The starting design was an 86-residue minibinder against a cytoplasmic protein from Salmonella. Its third helix lay across the target's strands, while the following loop and fourth helix reached target loops and a nearby helix.

Target sequence: MEEVNSEFTIVVESDLDKYELIDFLSQGIPDIIKVNSLYLRYENTMITIERNYDWNPKLINVNDGWLYYKYELTVFSMENTSYEYQYELANKIMNALREAGYLAESIW

Starting design: GFREFVRAVEGEGDPDIARLWEEIYADLAENARDYSERELRRAIQRPYNEFLVANLDIDDHAESDRLEEILRDGLDAVVDAVKALR

This is the structural model for those sequences.
Amino acid sequence: MEEVNSEFTIVVESDLDKYELIDFLSQGIPDIIKVNSLYLRYENTMITIERNYDWNPKLINVNDGWLYYKYELTVFSMENTSYEYQYELANKIMNALREAGYLAESIW
Amino acid sequence: GFREFVRAVEGEGDPDIARLWEEIYADLAENARDYSERELRRAIQRPYNEFLVANLDIDDHAESDRLEEILRDGLDAVVDAVKALR
């Protein structure tokens, strides 16, 4: 298995609006920088935030409720990175979100 | 449909974005007809987000919202068009 995974998704259920979520991430995780209103950056990895096409607040607590969370964070690198690097970044984001009380899952 | 979506993007003065959507569709129509809807959406979102990150510097929330709306409309249009090829 040679191709490095250069993208993963984090899904988040939160009452924050998109731009509040961007601010939360940049202020809560030291090396994550808000670049503009479109995206965040961690080193050479970009993070964009979009509403989940399938968002359904009535289903966020059912089995596999993560399919219905409000936001999808698309985390992608402009260069090849290892799975270990991406896993550690995913954990930083997940820990920050979960410590704030938000439901969050990483999707590979 | 997809042609109407592309014309709408062009009509709003975004010819480079419209061209991007044509390229995304052409690739998926050739290479991803058997993808699930979720697989298609991921395959669309990545090149769209890469283009935005590489080419635009948007600090205006209204413009950022507009670009996300284009993504949602484009996802619908491309997924439907690729599924119609099956």

Helix 3 covered target Tyr39, Met46 and Phe76, the loop ran alongside target Asn36 to Leu38, and helix 4 met target Lys18, Tyr19 and Tyr53. All structures and binding effects described here were computed, not measured.

## Candidate 1: L56F

L56F enlarged a binder loop leucine that only grazed target Asn36 and Leu38. Predicted binding was weaker than for the starting design. No reliable pose emerged, so it is only a guess that the ring was too bulky.

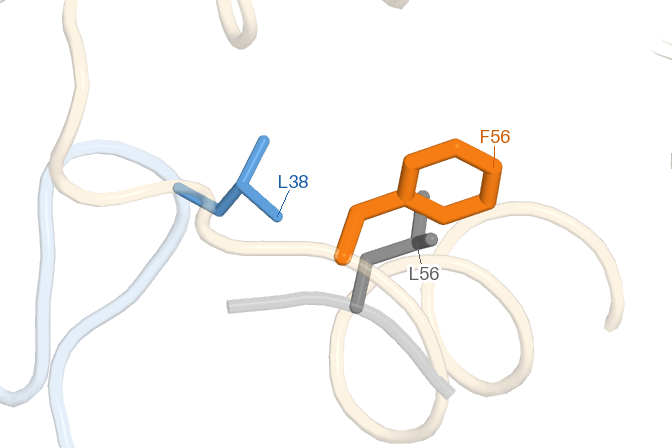
L56F laid onto the earlier design's pose near target Leu38, with the old side chain gray, the new one orange and target residues blue. In every panel, a dashed line is a polar contact in that particular model; only those that persist from model to model count as bonds in the text.

## Candidate 2: E50D

The binder's Glu50, in helix 3, rested against target Phe76, and E50D shortened it by one carbon. The modelled interaction got much weaker, and the binder could not be placed with confidence. Since the charge was unchanged, lost reach or aspartate's poorer fit in helices may be responsible.

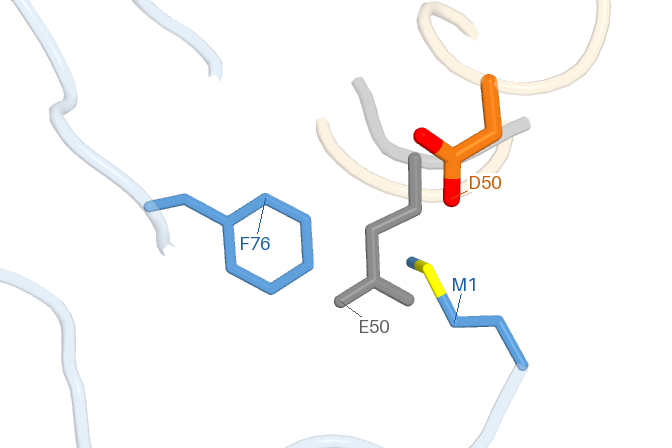
E50D with target Met1 and Phe76.

## Candidate 3: V53N

V53N put an amide in helix 3 where valine nestled among target Tyr39, Met46 and Phe76. This was predicted to be strongly deleterious. There was no dependable pose, but a polar group probably suits that greasy patch poorly.

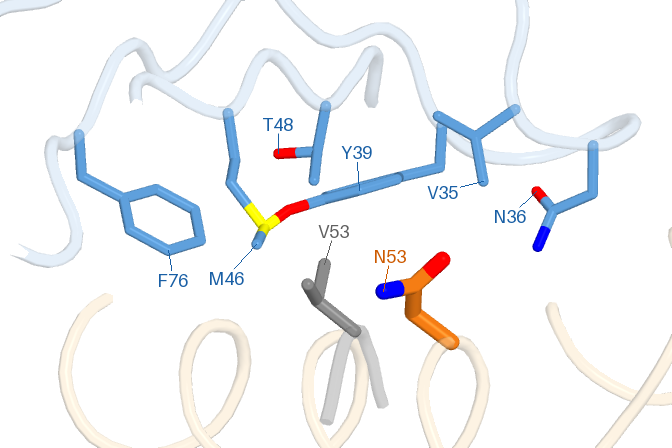
V53N among target residues including Tyr39, Met46 and Phe76.

## Candidate 4: D65I

In helix 4, binder Asp65 leaned on target Tyr19 and hydrogen-bonded to it. With D65I, predicted binding was far weaker. The pose was uncertain, though isoleucine's inability to make that side-chain bond is a plausible cause.

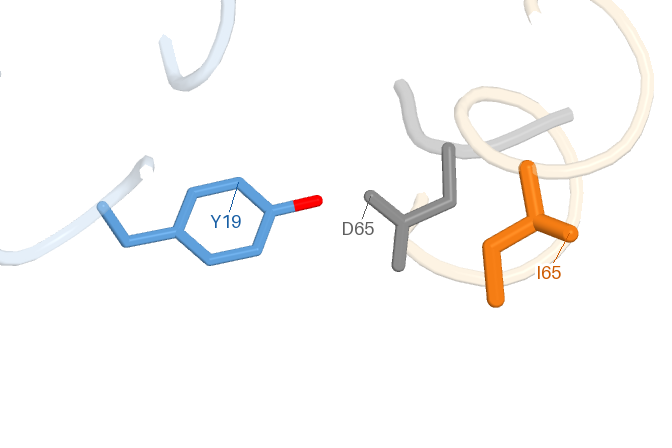
D65I beside target Tyr19.

## Candidate 5: H61M

H61M replaced a helix 4 histidine that lay against target Tyr19 and bonded to it through the backbone. The modelled interaction weakened sharply, leaving the starting design as the current lead. No convincing pose resulted; perhaps a flexible chain cannot stand in for the compact ring.

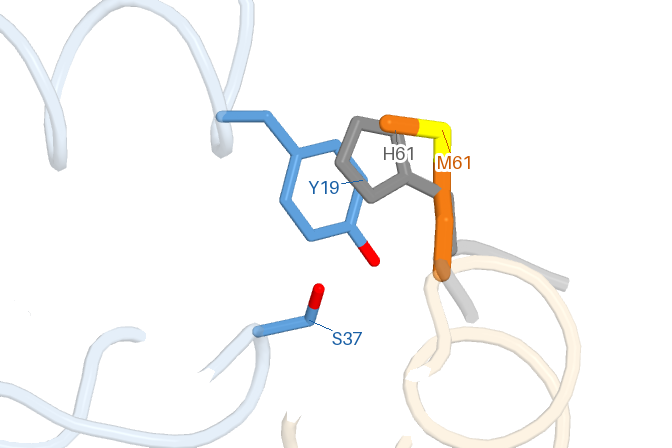
H61M laid onto the earlier design's pose, with target Tyr19 and Ser37.

## Candidate 6: Q45K

Binder Gln45, in helix 3, only brushed target Glu50, Glu72 and Thr74. Q45K was predicted to be highly beneficial, and this candidate became the current lead. The lysine formed salt bridges with both glutamates, which likely explains the gain: a positive charge now answered an acidic patch. Elsewhere, binder Arg42 paired with target Glu7, while binder Arg41 lost its bridge to target Asp54.

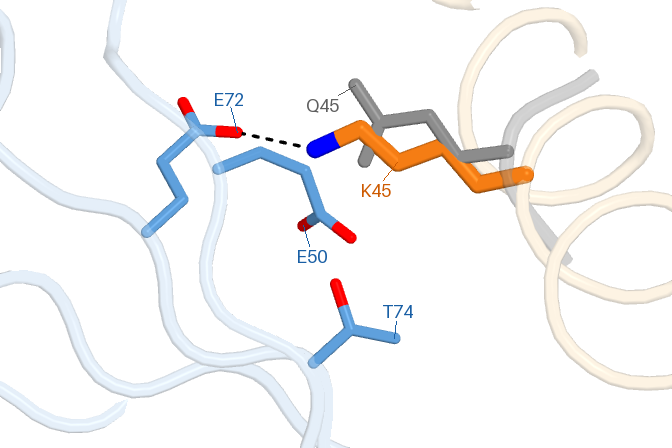
Q45K with target Glu50, Glu72 and Thr74.

## Candidate 7: V53Y

With Lys45 carried forward, V53Y enlarged the binder valine touching target Tyr39 and Met46. Predicted binding was much weaker. The tyrosine kept both contacts and reached target Met78, but binder Asn49 lost its hydrogen bonds to target Thr48 and Glu50, as did binder Asp57 to target Asn36. Taken with V53N, this suggests the site needs something both small and nonpolar.

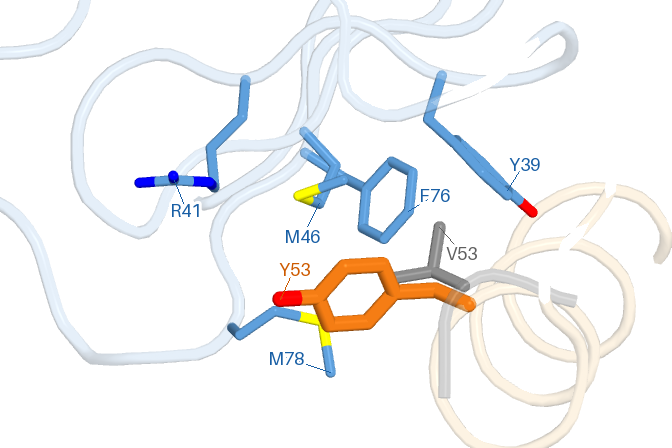
V53Y among target residues including Tyr39, Met46 and Met78.

## Candidate 8: I58H

The binder's loop residue Ile58 sat against target Leu38 and shared a backbone-to-backbone hydrogen bond with target Ser37. I58H made the modelled interaction weaker. Histidine lost both contacts and merely skimmed target Asn36, so a branched hydrophobic side chain may be what holds this backbone in position.

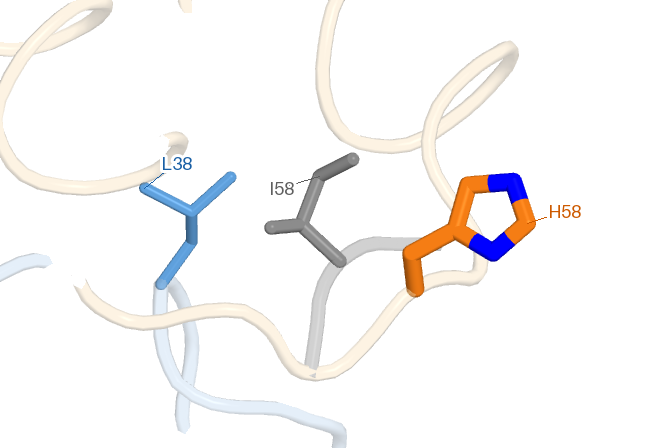
I58H beside target Leu38.

## Candidate 9: D60N

D60N removed the charge from a binder loop aspartate that scarcely reached target Ser37. The change was predicted to be neutral and was not kept. Binder Asn60 gained a backbone hydrogen bond to that serine as binder Asp59 lost its own, apparently an even trade.

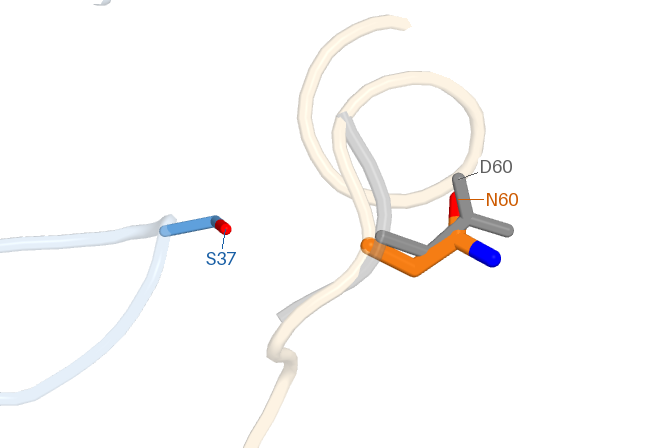
D60N next to target Ser37.

## Candidate 10: H61Y

H61Y put a larger ring where binder His61 met target Tyr19. Predicted binding fell far below that of the current lead. The tyrosine preserved the old contacts and also touched target Ser37, but binder Arg46 lost its bridge to target Glu7, and binder Asn49 shifted from target Thr48 toward Tyr39. The extra bulk may have nudged the whole binder out of position.

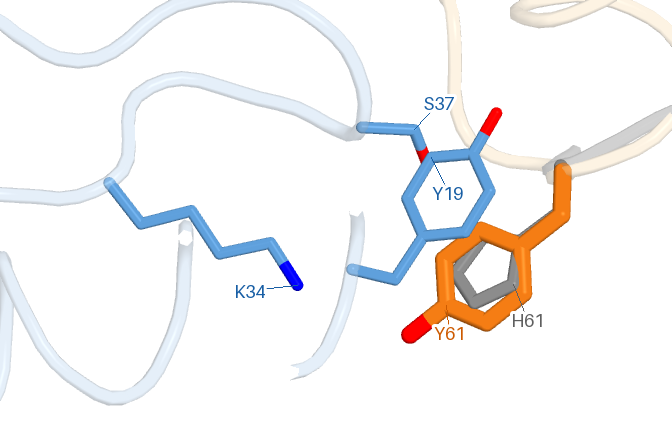
H61Y with target Tyr19, Lys34 and Ser37.

## Candidate 11: S64A

Binder Ser64, in helix 4, hydrogen-bonded to target Tyr19 and the backbone of target Ser37. Removing its hydroxyl with S64A left the modelled interaction about the same, and serine stayed. Alanine fitted against target Tyr19, Ser37 and Leu38, while binder Asn49 again moved toward target Tyr39. New contacts may have offset the lost bonds.

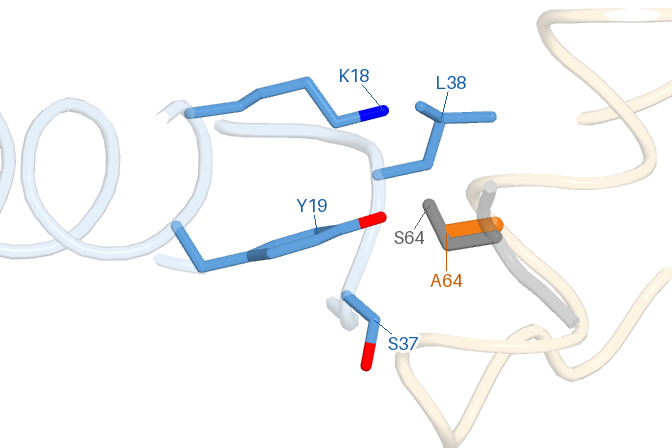
S64A amid target Lys18, Tyr19, Ser37 and Leu38.

## Candidate 12: I58V

I58V trimmed a carbon from the loop isoleucine that engaged target Ser37 and Leu38. Predicted binding was stronger, making this the current lead. Valine kept both contacts, and binder Asp65 and Glu68 gained salt bridges to target Arg51. Unlike histidine, the smaller branched residue may have anchored the loop while letting helix 4 settle.

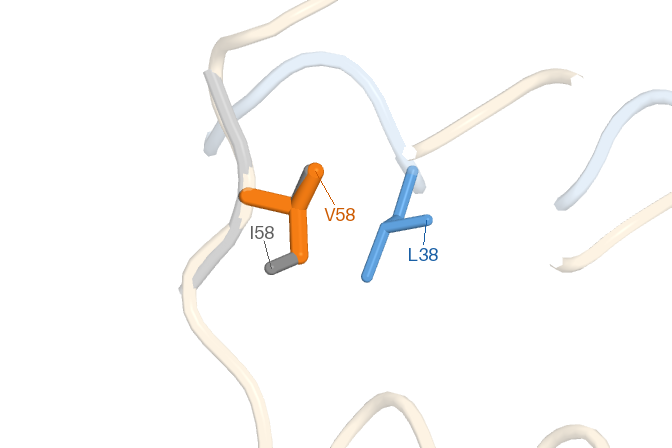
I58V beside target Leu38.

## Candidate 13: D76K

D76K reversed the charge of a helix 4 aspartate that had no consistent target contact in the current lead. It was predicted to be neutral and was left out. The lysine only grazed target Tyr53, and salt bridges elsewhere were both gained and lost. This position is probably too peripheral to matter much.

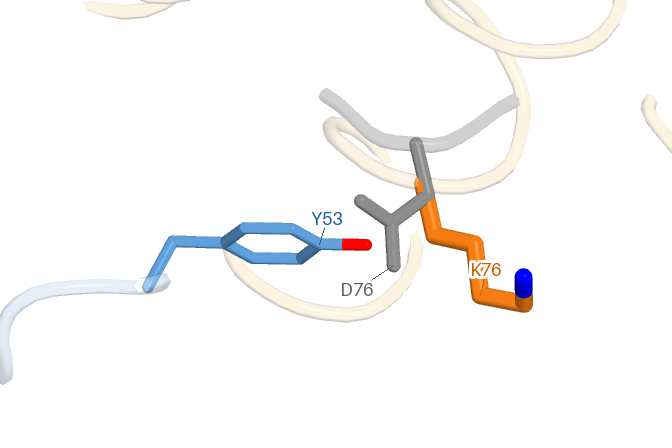
D76K near target Tyr53.

## Candidate 14: R46Y

Binder Arg46, in helix 3, paired with target Glu7, touched target Phe76 and bonded to the backbones of target Asn5 and Ser77. With R46Y, the modelled interaction got weaker. Tyrosine simply rested against Glu7, presumably a poor substitute for arginine's charge and hydrogen-bond donors.

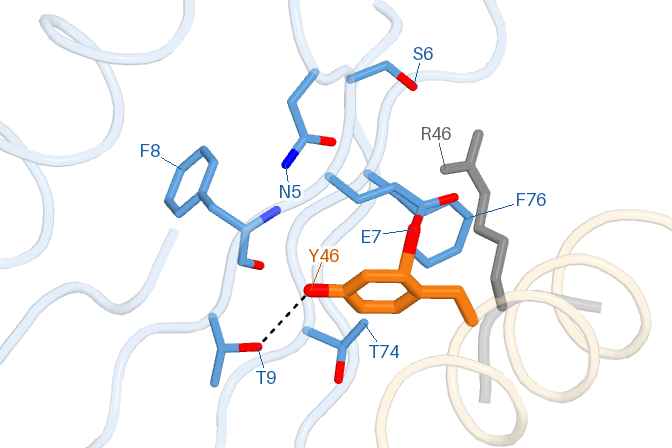
R46Y among target residues including Asn5, Glu7 and Phe76.

## Candidate 15: D65Y

D65Y replaced the binder aspartate that hydrogen-bonded to target Tyr19 and now also bridged to target Arg51. It was predicted to be severely deleterious. Tyrosine still touched Tyr19 but made neither polar link, and binder Glu68 also lost Arg51. Together with D65I, this points to a need for a small, acidic hydrogen-bond acceptor.

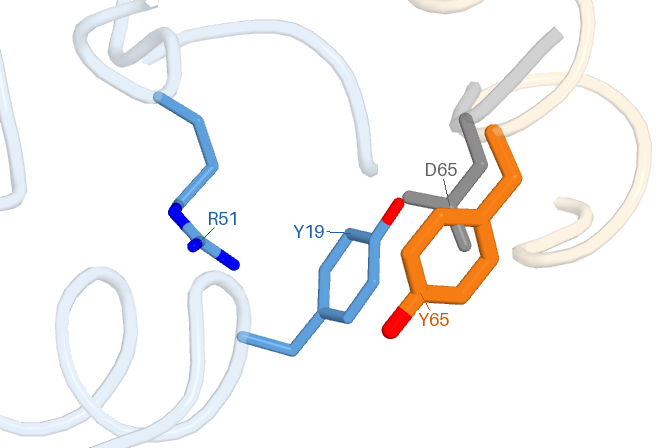
D65Y with target Tyr19 and Arg51.

## Candidate 16: E68H

In helix 4, binder Glu68 bridged target Lys18 and Arg51 and lay against target Glu50. Predicted binding was weaker after E68H. Histidine stayed by that glutamate and hydrogen-bonded to Lys18, but made no salt bridge. These basic neighbors likely favor a negative charge.

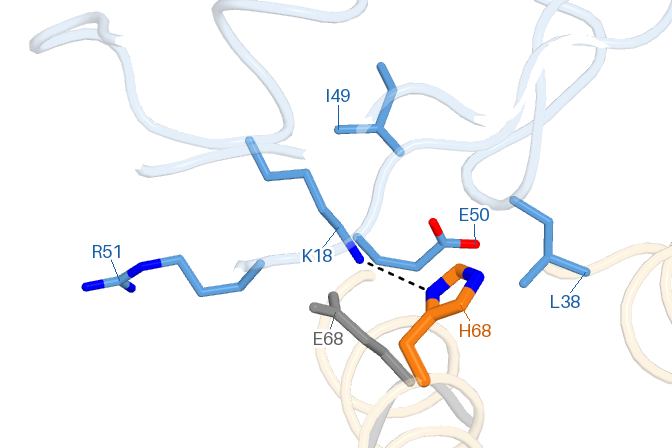
E68H among target residues including Lys18, Glu50 and Arg51.

## Candidate 17: V58E

V58E introduced a charge where the binder's loop valine held target Ser37 and Leu38. The modelled interaction became far weaker. Like histidine, glutamate gave up both contacts and hardly reached target Asn36, supporting the idea that this loop needs a hydrophobic anchor.

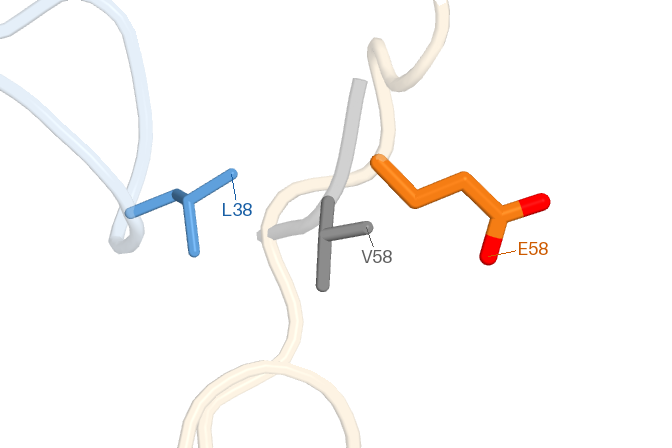
V58E beside target Leu38.

## Candidate 18: H61R

H61R swapped the binder histidine against target Tyr19 for a long, positive side chain. This was predicted to be deleterious. Arginine retained the Tyr19 contacts but approached target Lys34, and binder Asp65 and Glu68 lost their bridges to target Arg51. Repulsion may have contributed, though the methionine and tyrosine results suggest that shape matters too.

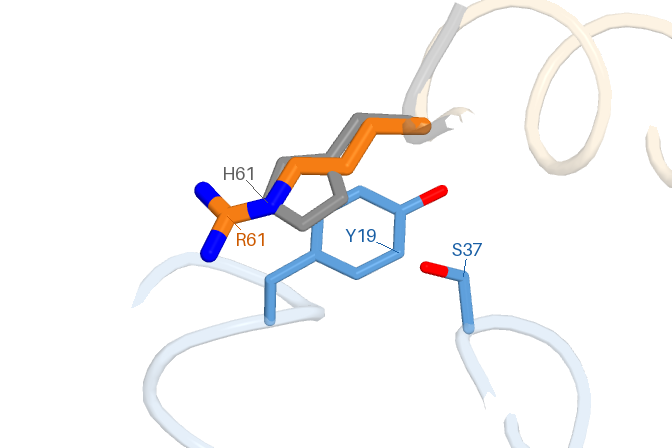
H61R with target Tyr19 and Ser37.

## What the predictions favor

The best design was candidate 12, carrying Q45K and I58V. It had a confidently modelled interface and much stronger predicted binding than the start.

Final design: GFREFVRAVEGEGDPDIARLWEEIYADLAENARDYSERELRRAIKRPYNEFLVANLDVDDHAESDRLEEILRDGLDAVVDAVKALR

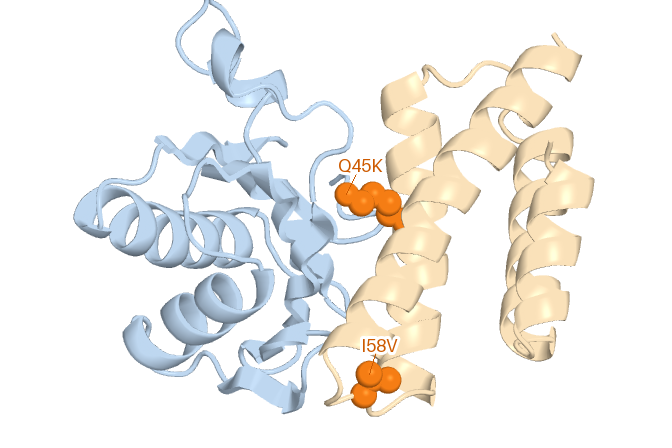
The final complex, with the target pale blue, the binder pale orange and the changed side chains, Lys45 and Val58, as orange spheres.

The predictions favor matching the target's charges patch by patch. In helix 3, that means Lys45 facing target Glu50 and Glu72, and Arg46 facing target Glu7. In helix 4, it means Asp65 facing target Tyr19 and Arg51, and Glu68 facing target Lys18 and Arg51.

Between those patches, they favor a close fit: small hydrophobic valines at binder positions 53 and 58, histidine at 61 against target Tyr19, and glutamate over aspartate at 50 against target Phe76. Binder positions 60, 64 and 76 each tolerated the one change tried. The predictions argue against bulky rings at 53 and 56, polar groups at 53 and 58, longer side chains at 61, and removing the paired charges.